The site considered here, on a bacterial HicB family antitoxin of a type II toxin-antitoxin system, posed a problem of mixed chemistry. Aromatic rings, a leucine and two prolines lay among charged and polar groups, many of them in loops, so a binder had to cover nonpolar surface while satisfying its polar neighbours.

The target sequence, possibly a single domain of the protein, was: MATRKIDISYSESGHGWVARVTTTAPRKTSHVVRVSRAELERYGGGDVHELLRRSFEFLLDREANTSILPEFDLGTIERYFPEYRAAMKRS

The starting design, a 65-residue minibinder, was: NEEEEEEENRRIAEILRAILRIIDILLHRLRRFAGGGEADRILRILESLRDLLYELVRYFSRRNQ

Structure prediction before any mutation:
């Protein structure tokens, strides 16, 4: 079973984080994702890197990487996929 | 039947997400031109449409009874 390539870098910005997430299939794509502290808490808390990784695995299970918005707030995922919060709260 | 209804709801939600994606991309690009009266009105209309589409996605993403 091949591991998905999800490359994540992020830095603190204001009261949250700004991440760049790069994925490779079906085509190489890059996404800027903003994560607020409130969003981190809403979606299970803990490590921002792990939250971002799980979030992109959730998205890639449901759509091609070319359908993922090029720039969005993490909470936008829940607006598109209402089951997202429940999925993130499960380990 | 119920299986056909769930499939139809799933397809509708997929279409709504495709439209939402276009609207979100458009909003992102147009915000750079904000600060004019006409541009601001157009942005508000698009944001209202996006909010309606969010509600529709939520509706069609529920399990069918």
């Amino acid at each position: 079973m091949a591991t998905r390539k999800i490359d994540i870098s992020y830095s603190e910005s204001g009261h949250g984080w700004v991440a760049r997430v790069t994925t490779t299939a079906p085509r190489k794509t890059s996404h800027v994702v903003r994560v607020s502290r409130a969003e981190l808490e809403r979606y299970g808390g803990g490590d921002v890197h792990e939250l971002l990784r799980r979030s992109f695995e959730f998205l890639l299970d449901r759509e091609a990487n070319t359908s993922i918005l090029p720039e969005f707030d993490l909470g936008t995922i829940e607006r598109y996929f209402p089951e997202y919060r429940a999925a993130m709260k499960r380990s | 039947n119920e299986e056909e209804e769930e499939e139809e709801n799933r397809r509708i939600a997929e279409i709504l997400r495709a439209i939402l994606r276009i609207i979100d991309i458009l909003l992102h690009r147009l915000r750079r031109f904000a600060g004019g009266g006409e541009a601001d009105r157009i942005l508000r209309i698009l944001e209202s449409l996006r909010d309606l589409l969010y509600e529709l996605v939520r509706y069609f993403s529920r399990r069918n009874q």

All structures and outcomes were computed rather than measured, with the effect of each substitution inferred from a predicted complex. In the starting model, the binder's first helix presented R17, L20, R21, D24, I25 and H28 to target E63, S67, L69, E71, Y80 and F81. Its second helix set Y54, R58 and S61 against target R79, Y80 and P82. Each mutant was made from, and compared with, the best sequence so far, termed the working design.

The first substitution, R17Q, replaced a binder arginine that hydrogen-bonded to the backbone of target Y80 and lay against Y80 and F81. The mutant was predicted to bind far more weakly than the working design. No reliable binding arrangement emerged, perhaps because glutamine was too short both to cover the rings and to reach the backbone.

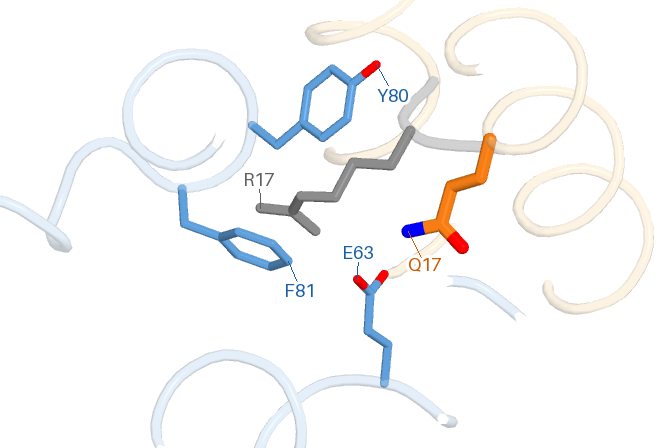
R17Q is shown beside target E63, Y80 and F81, with the old side chain in gray, the new one in orange and target residues in blue. Dashes in these pictures mark polar contacts in a single prediction; the description keeps to bonds found in a majority of the models.

D24F and H28M together altered an aspartate that touched target L69 and hydrogen-bonded to Y80, and a histidine that rested on target E71. With this pair, the binder was expected to bind much less tightly. It could not be placed with confidence. Loss of the hydrogen bond was a plausible cause, although the two effects were not separated.

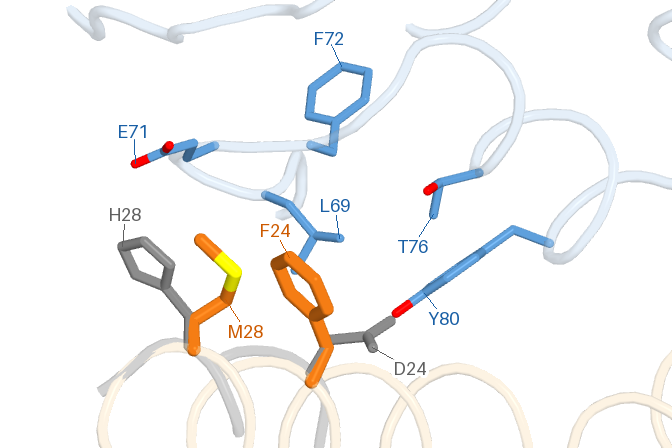
D24F and H28M are overlaid on the earlier pose, near target L69, E71 and Y80.

L20D put a carboxylate in place of a leucine whose side chain leaned on target Y80 and whose backbone hydrogen-bonded to it. Predicted binding deteriorated sharply, and the pose became uncertain. Aspartate probably stripped nonpolar cover from the ring while adding a charge that was costly to bury.

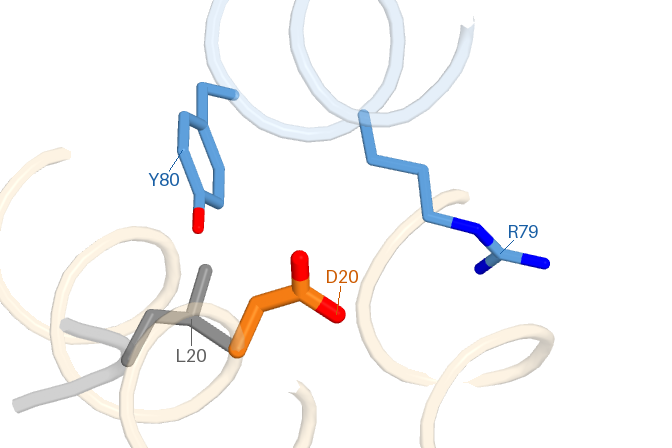
L20D is shown with target R79 and Y80.

R21N shortened an arginine that formed a salt bridge with target E63, hydrogen-bonded to the S67 backbone and contacted S67 and Y80, while its own backbone bonded to Y80. The substitution greatly hurt modelled binding and left no dependable complex. Asparagine lacked the charge, and presumably the reach, to maintain this network.

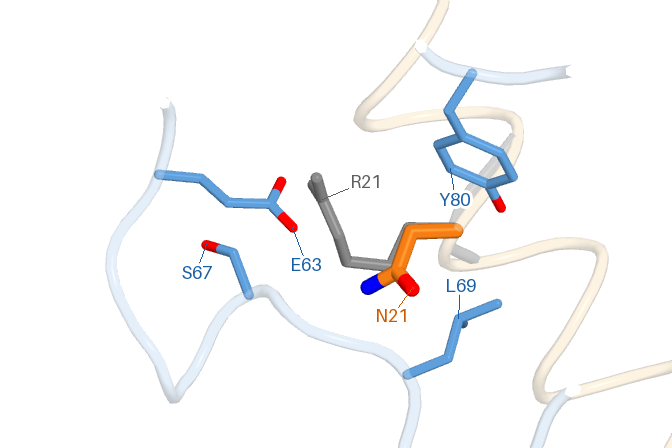
R21N is overlaid on the earlier pose, among target E63, S67, L69 and Y80.

On the second helix, Y54F removed the hydroxyl from a ring lying against target R79 and Y80. The mutant was predicted to bind far more tightly and became the working design. Phenylalanine kept both contacts, and binder D51 gained a salt bridge to target R79, although binder R50 also came near that like charge. Removing the hydroxyl may have lowered the cost of burying the ring and let the helix settle against R79.

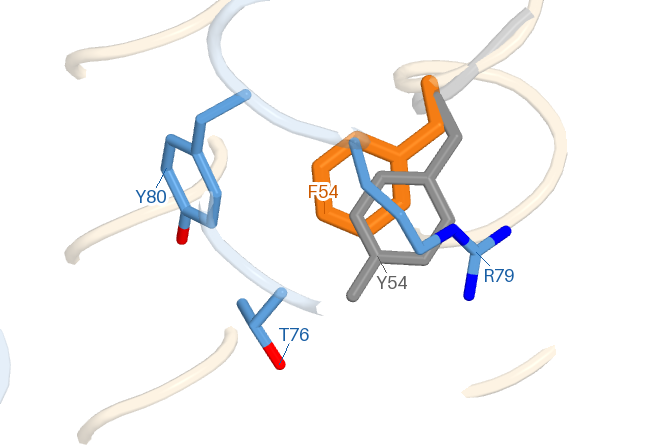
Y54F is shown with target T76, R79 and Y80.

D24I exchanged the aspartate that touched target L69 and bonded to Y80 for a branched hydrocarbon. With it, the binder was expected to hold much less tightly. Isoleucine contacted both residues but could not make the hydrogen bond. Binder L20 also lost its backbone bond to Y80, and binder R21 gave up its E63 salt bridge and Y80 packing while gaining a bond to the backbone of target T66. The aspartate therefore seemed to organise the polar contacts around it.

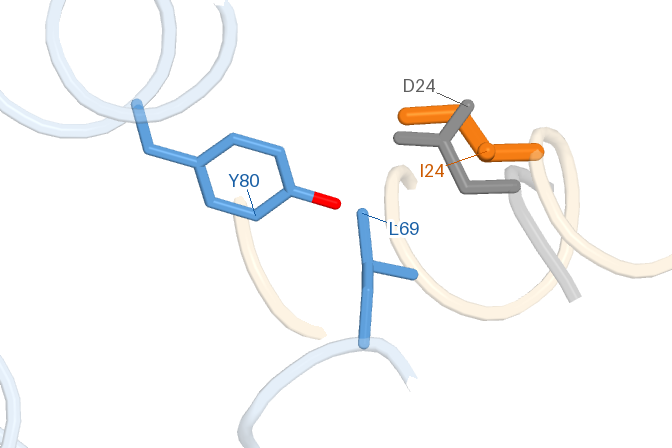
D24I is shown with target L69 and Y80.

H28L replaced the histidine beside target E71, and the accompanying N64A changed a binder residue with no persistent target contact. Binding probably improved, according to the prediction, and both substitutions were carried forward. Leucine reached target P70 as well as E71. A nonpolar contact with the proline ring was the likelier explanation, but a contribution from alanine, which favors helices, could not be excluded.

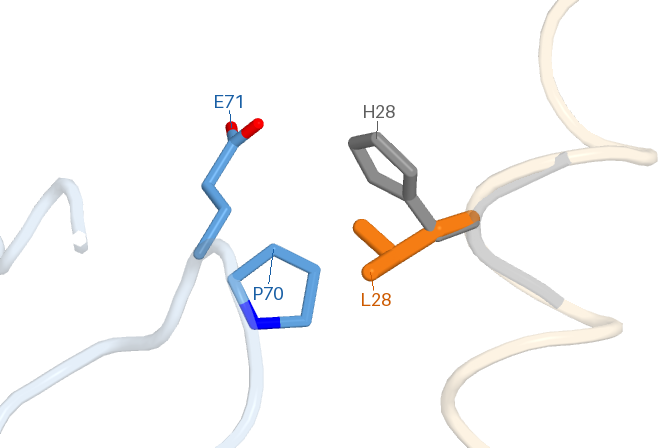
H28L is shown with target P70 and E71.

S61I enlarged a serine that met target P82 near the end of the second helix. It neither helped nor hurt computed binding appreciably and was not retained. Isoleucine only grazed the proline, suggesting that its added surface went largely unused.

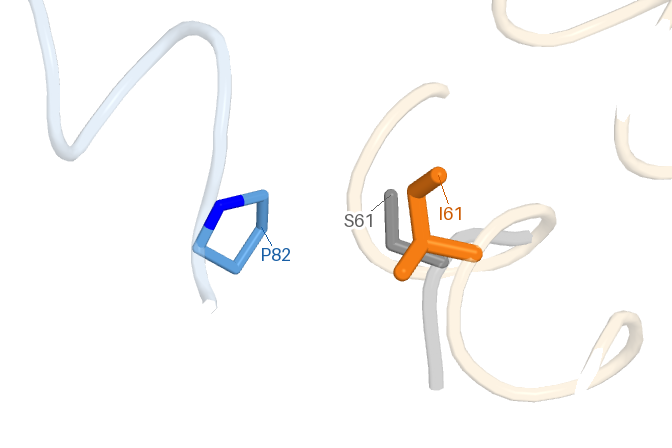
S61I is shown with target P82.

L28Y introduced an aromatic ring where leucine contacted target P70 and E71. This mutant was predicted to bind more weakly than the working design. Tyrosine kept only the E71 contact, possibly because its rigid ring fitted less readily against the proline.

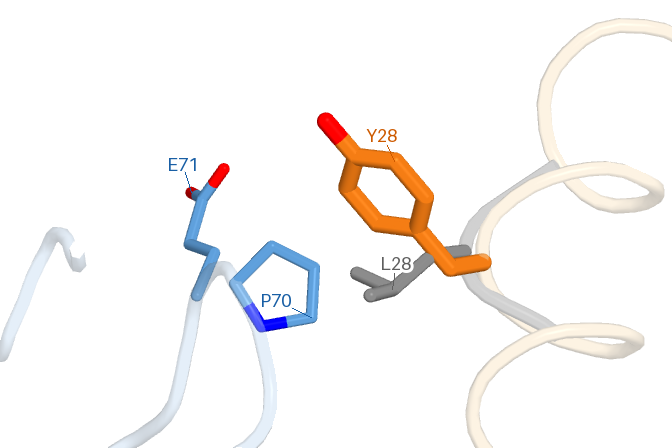
L28Y is shown with target P70 and E71.

F54V placed a small branched side chain where phenylalanine met target R79 and Y80. The binder was then expected to bind less tightly. Valine touched only R79, and both the binder D51 salt bridge and the contact of binder L28 with target P70 disappeared. Binder R32 gained a salt bridge to target E71, while binder V57 and R58 met target Y80 and P82, respectively, but these additions apparently did not make up for the ring.

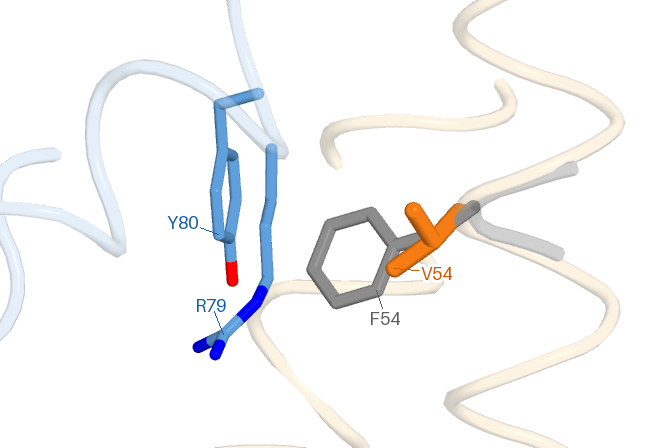
F54V is shown with target R79 and Y80.

R17W and L20M changed two residues that touched and hydrogen-bonded to target Y80, with the arginine also covering F81. Modelled binding deteriorated severely, with no well-defined pose. Tryptophan may have failed to reproduce the arginine's bond to the target backbone, though the part played by methionine remained unknown.

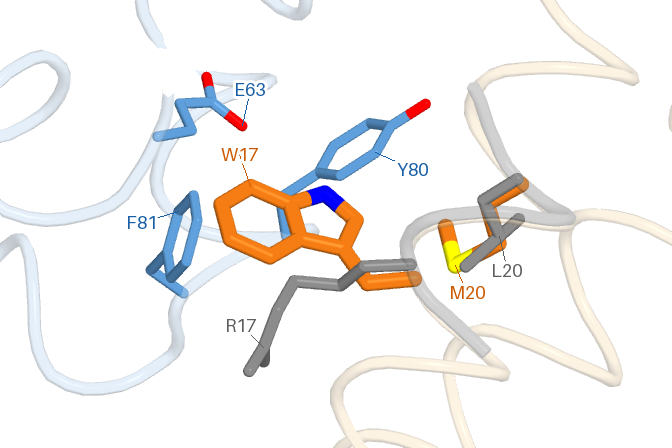
R17W and L20M are overlaid on the earlier pose, near target E63, Y80 and F81.

R17Y and F54D altered both helices, replacing the arginine on target Y80 and F81 and the phenylalanine on target R79 and Y80. Together they badly hurt predicted binding, and the binder found no convincing position. Either change could have been responsible, since each removed a side chain that covered Y80.

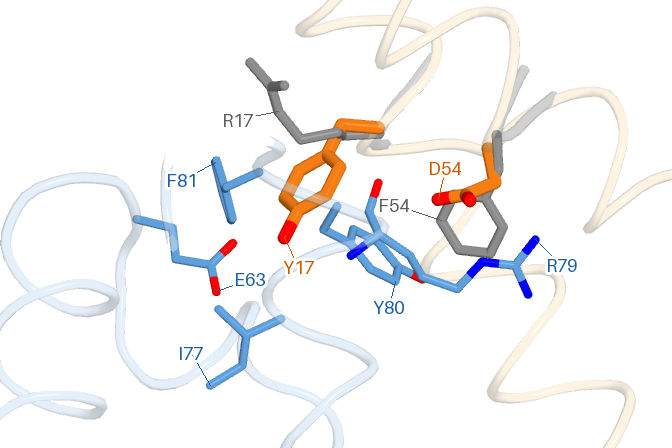
R17Y and F54D are overlaid on the earlier pose, near target E63, R79, Y80 and F81.

F54Y returned the hydroxyl to the ring beside target R79 and Y80, now in a binder carrying L28 and A64. The mutant was computed to bind more weakly. Tyrosine contacted only R79, while binder V57 met Y80. Binder D51 lost its salt bridge to R79, and binder R50 no longer lay close to it. This supported the inference that a polar tip on the ring suited the site poorly.

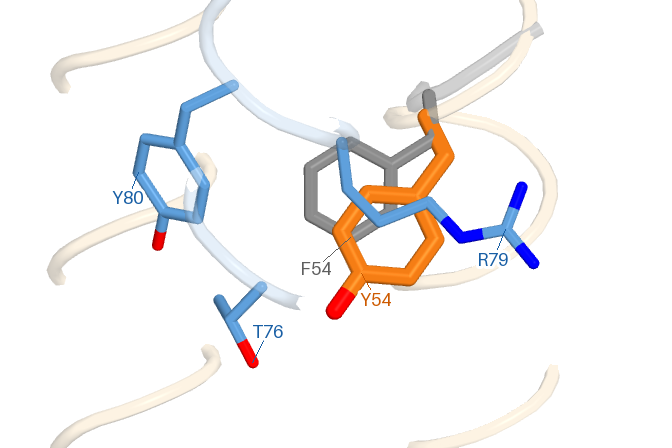
F54Y is shown with target T76, R79 and Y80.

R58D reversed the charge of a second-helix residue that, in the working design, only brushed target P82. With this substitution, the binder was expected to bind about as tightly, and arginine was kept. Aspartate made the same glancing contact, so charge seemed to matter little at this edge.

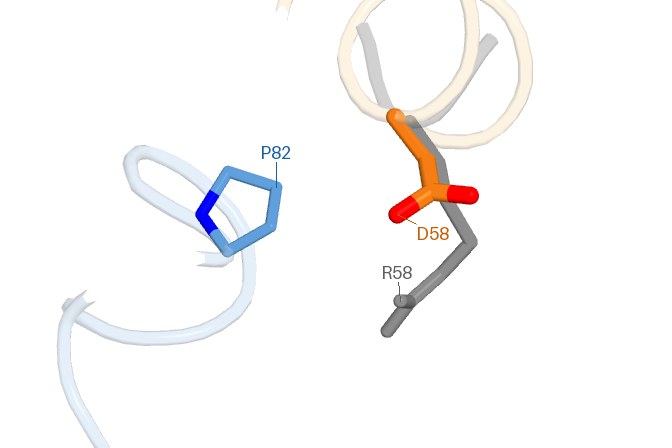
R58D is shown with target P82.

R21V removed the arginine linking target E63, S67 and Y80. Binding probably deteriorated, as judged from the model. Valine preserved the backbone hydrogen bond and packing with Y80 but lost E63 and S67, which likely explained the decline. The penalty was milder than for asparagine, perhaps because valine was nonpolar or because the working design had since improved.

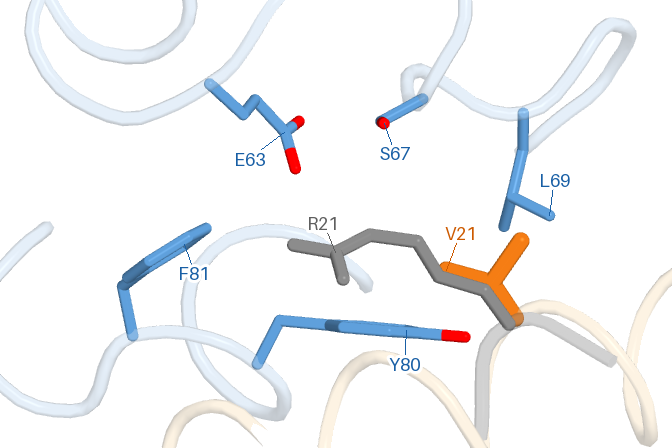
R21V is shown with target E63, S67, L69, Y80 and F81.

F54W enlarged the ring that rested on target R79 and Y80. It greatly hurt predicted binding, and no trustworthy complex was obtained. The indole was probably too bulky, which together with the valine and tyrosine results suggested a space matched to a plain phenyl ring.

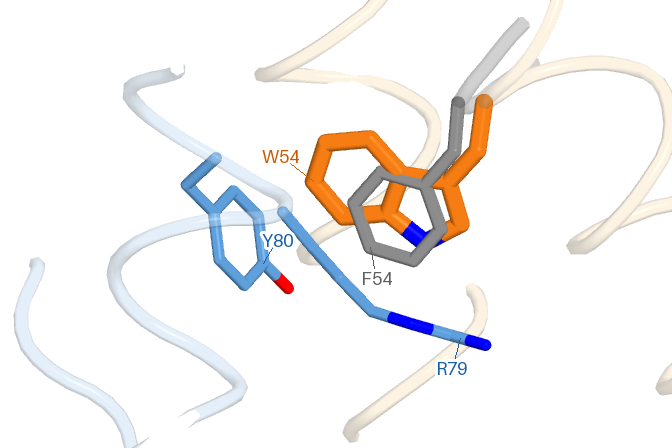
F54W is shown with target R79 and Y80.

R17W was also paired with L20I, replacing the arginine on target Y80 and F81 and the leucine on Y80. This mutant was predicted to bind far more weakly, and its placement was unresolved. The tryptophan shared with the earlier pair was a reasonable suspect, but it was never examined alone.

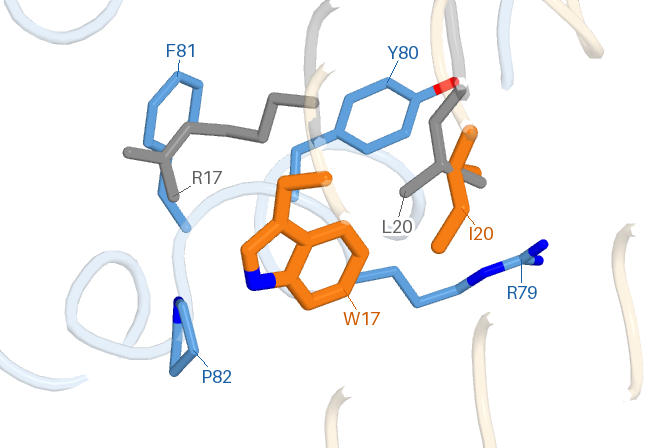
R17W and L20I are shown with target R79, Y80, F81 and P82.

R17I and D24L put hydrocarbons in place of two side chains that hydrogen-bonded to target Y80 and also touched F81 and L69, respectively. With both, the binder was expected to bind much less tightly. No clear pose remained, plausibly because neither new side chain could supply a hydrogen bond.

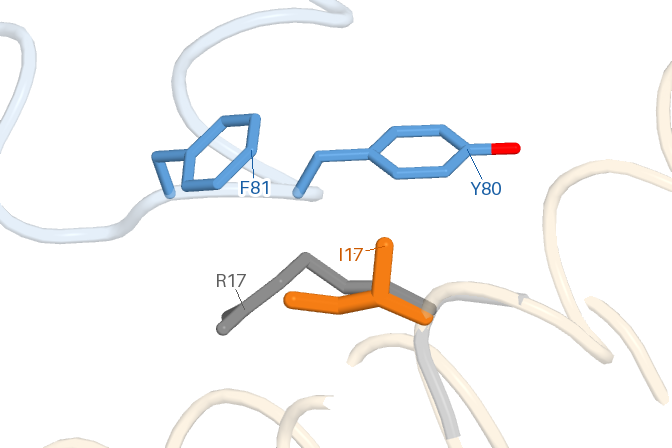
R17I is overlaid on the earlier pose, beside target Y80 and F81.

The best design overall carried Y54F, H28L and N64A. Its interface was modelled with confidence, and it was predicted to bind far more tightly than the starting design.

Its sequence was: NEEEEEEENRRIAEILRAILRIIDILLLRLRRFAGGGEADRILRILESLRDLLFELVRYFSRRAQ

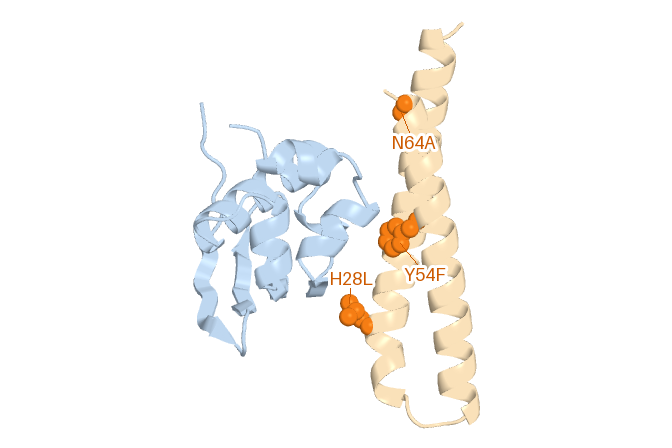
The whole final complex is shown with the target in pale blue, the binder in pale orange and the side chains that differ from the start as orange spheres.

Taken together, the predictions favored a binder that surrounded target Y80 with both hydrogen bonds and nonpolar cover. On the first helix, this meant arginine at 17 to lie along target Y80 and F81 and reach the backbone, leucine at 20 against the Y80 ring, arginine at 21 to engage target E63 and S67, and aspartate at 24 to bond to Y80. Binder I25, which was never varied, and L28, which was adopted alongside A64, extended aliphatic contact over target L69 to E71. On the second helix, the predictions favored phenylalanine at 54, accompanied by a salt bridge from binder D51 to target R79, whereas positions 58 and 61 tolerated the one change tried at each. They disfavored shortening either first-helix arginine at the interface, trading the aspartate at 24 for a hydrophobe, placing an acid at 20 or tyrosine at 28, and making residue 54 smaller, larger or more polar.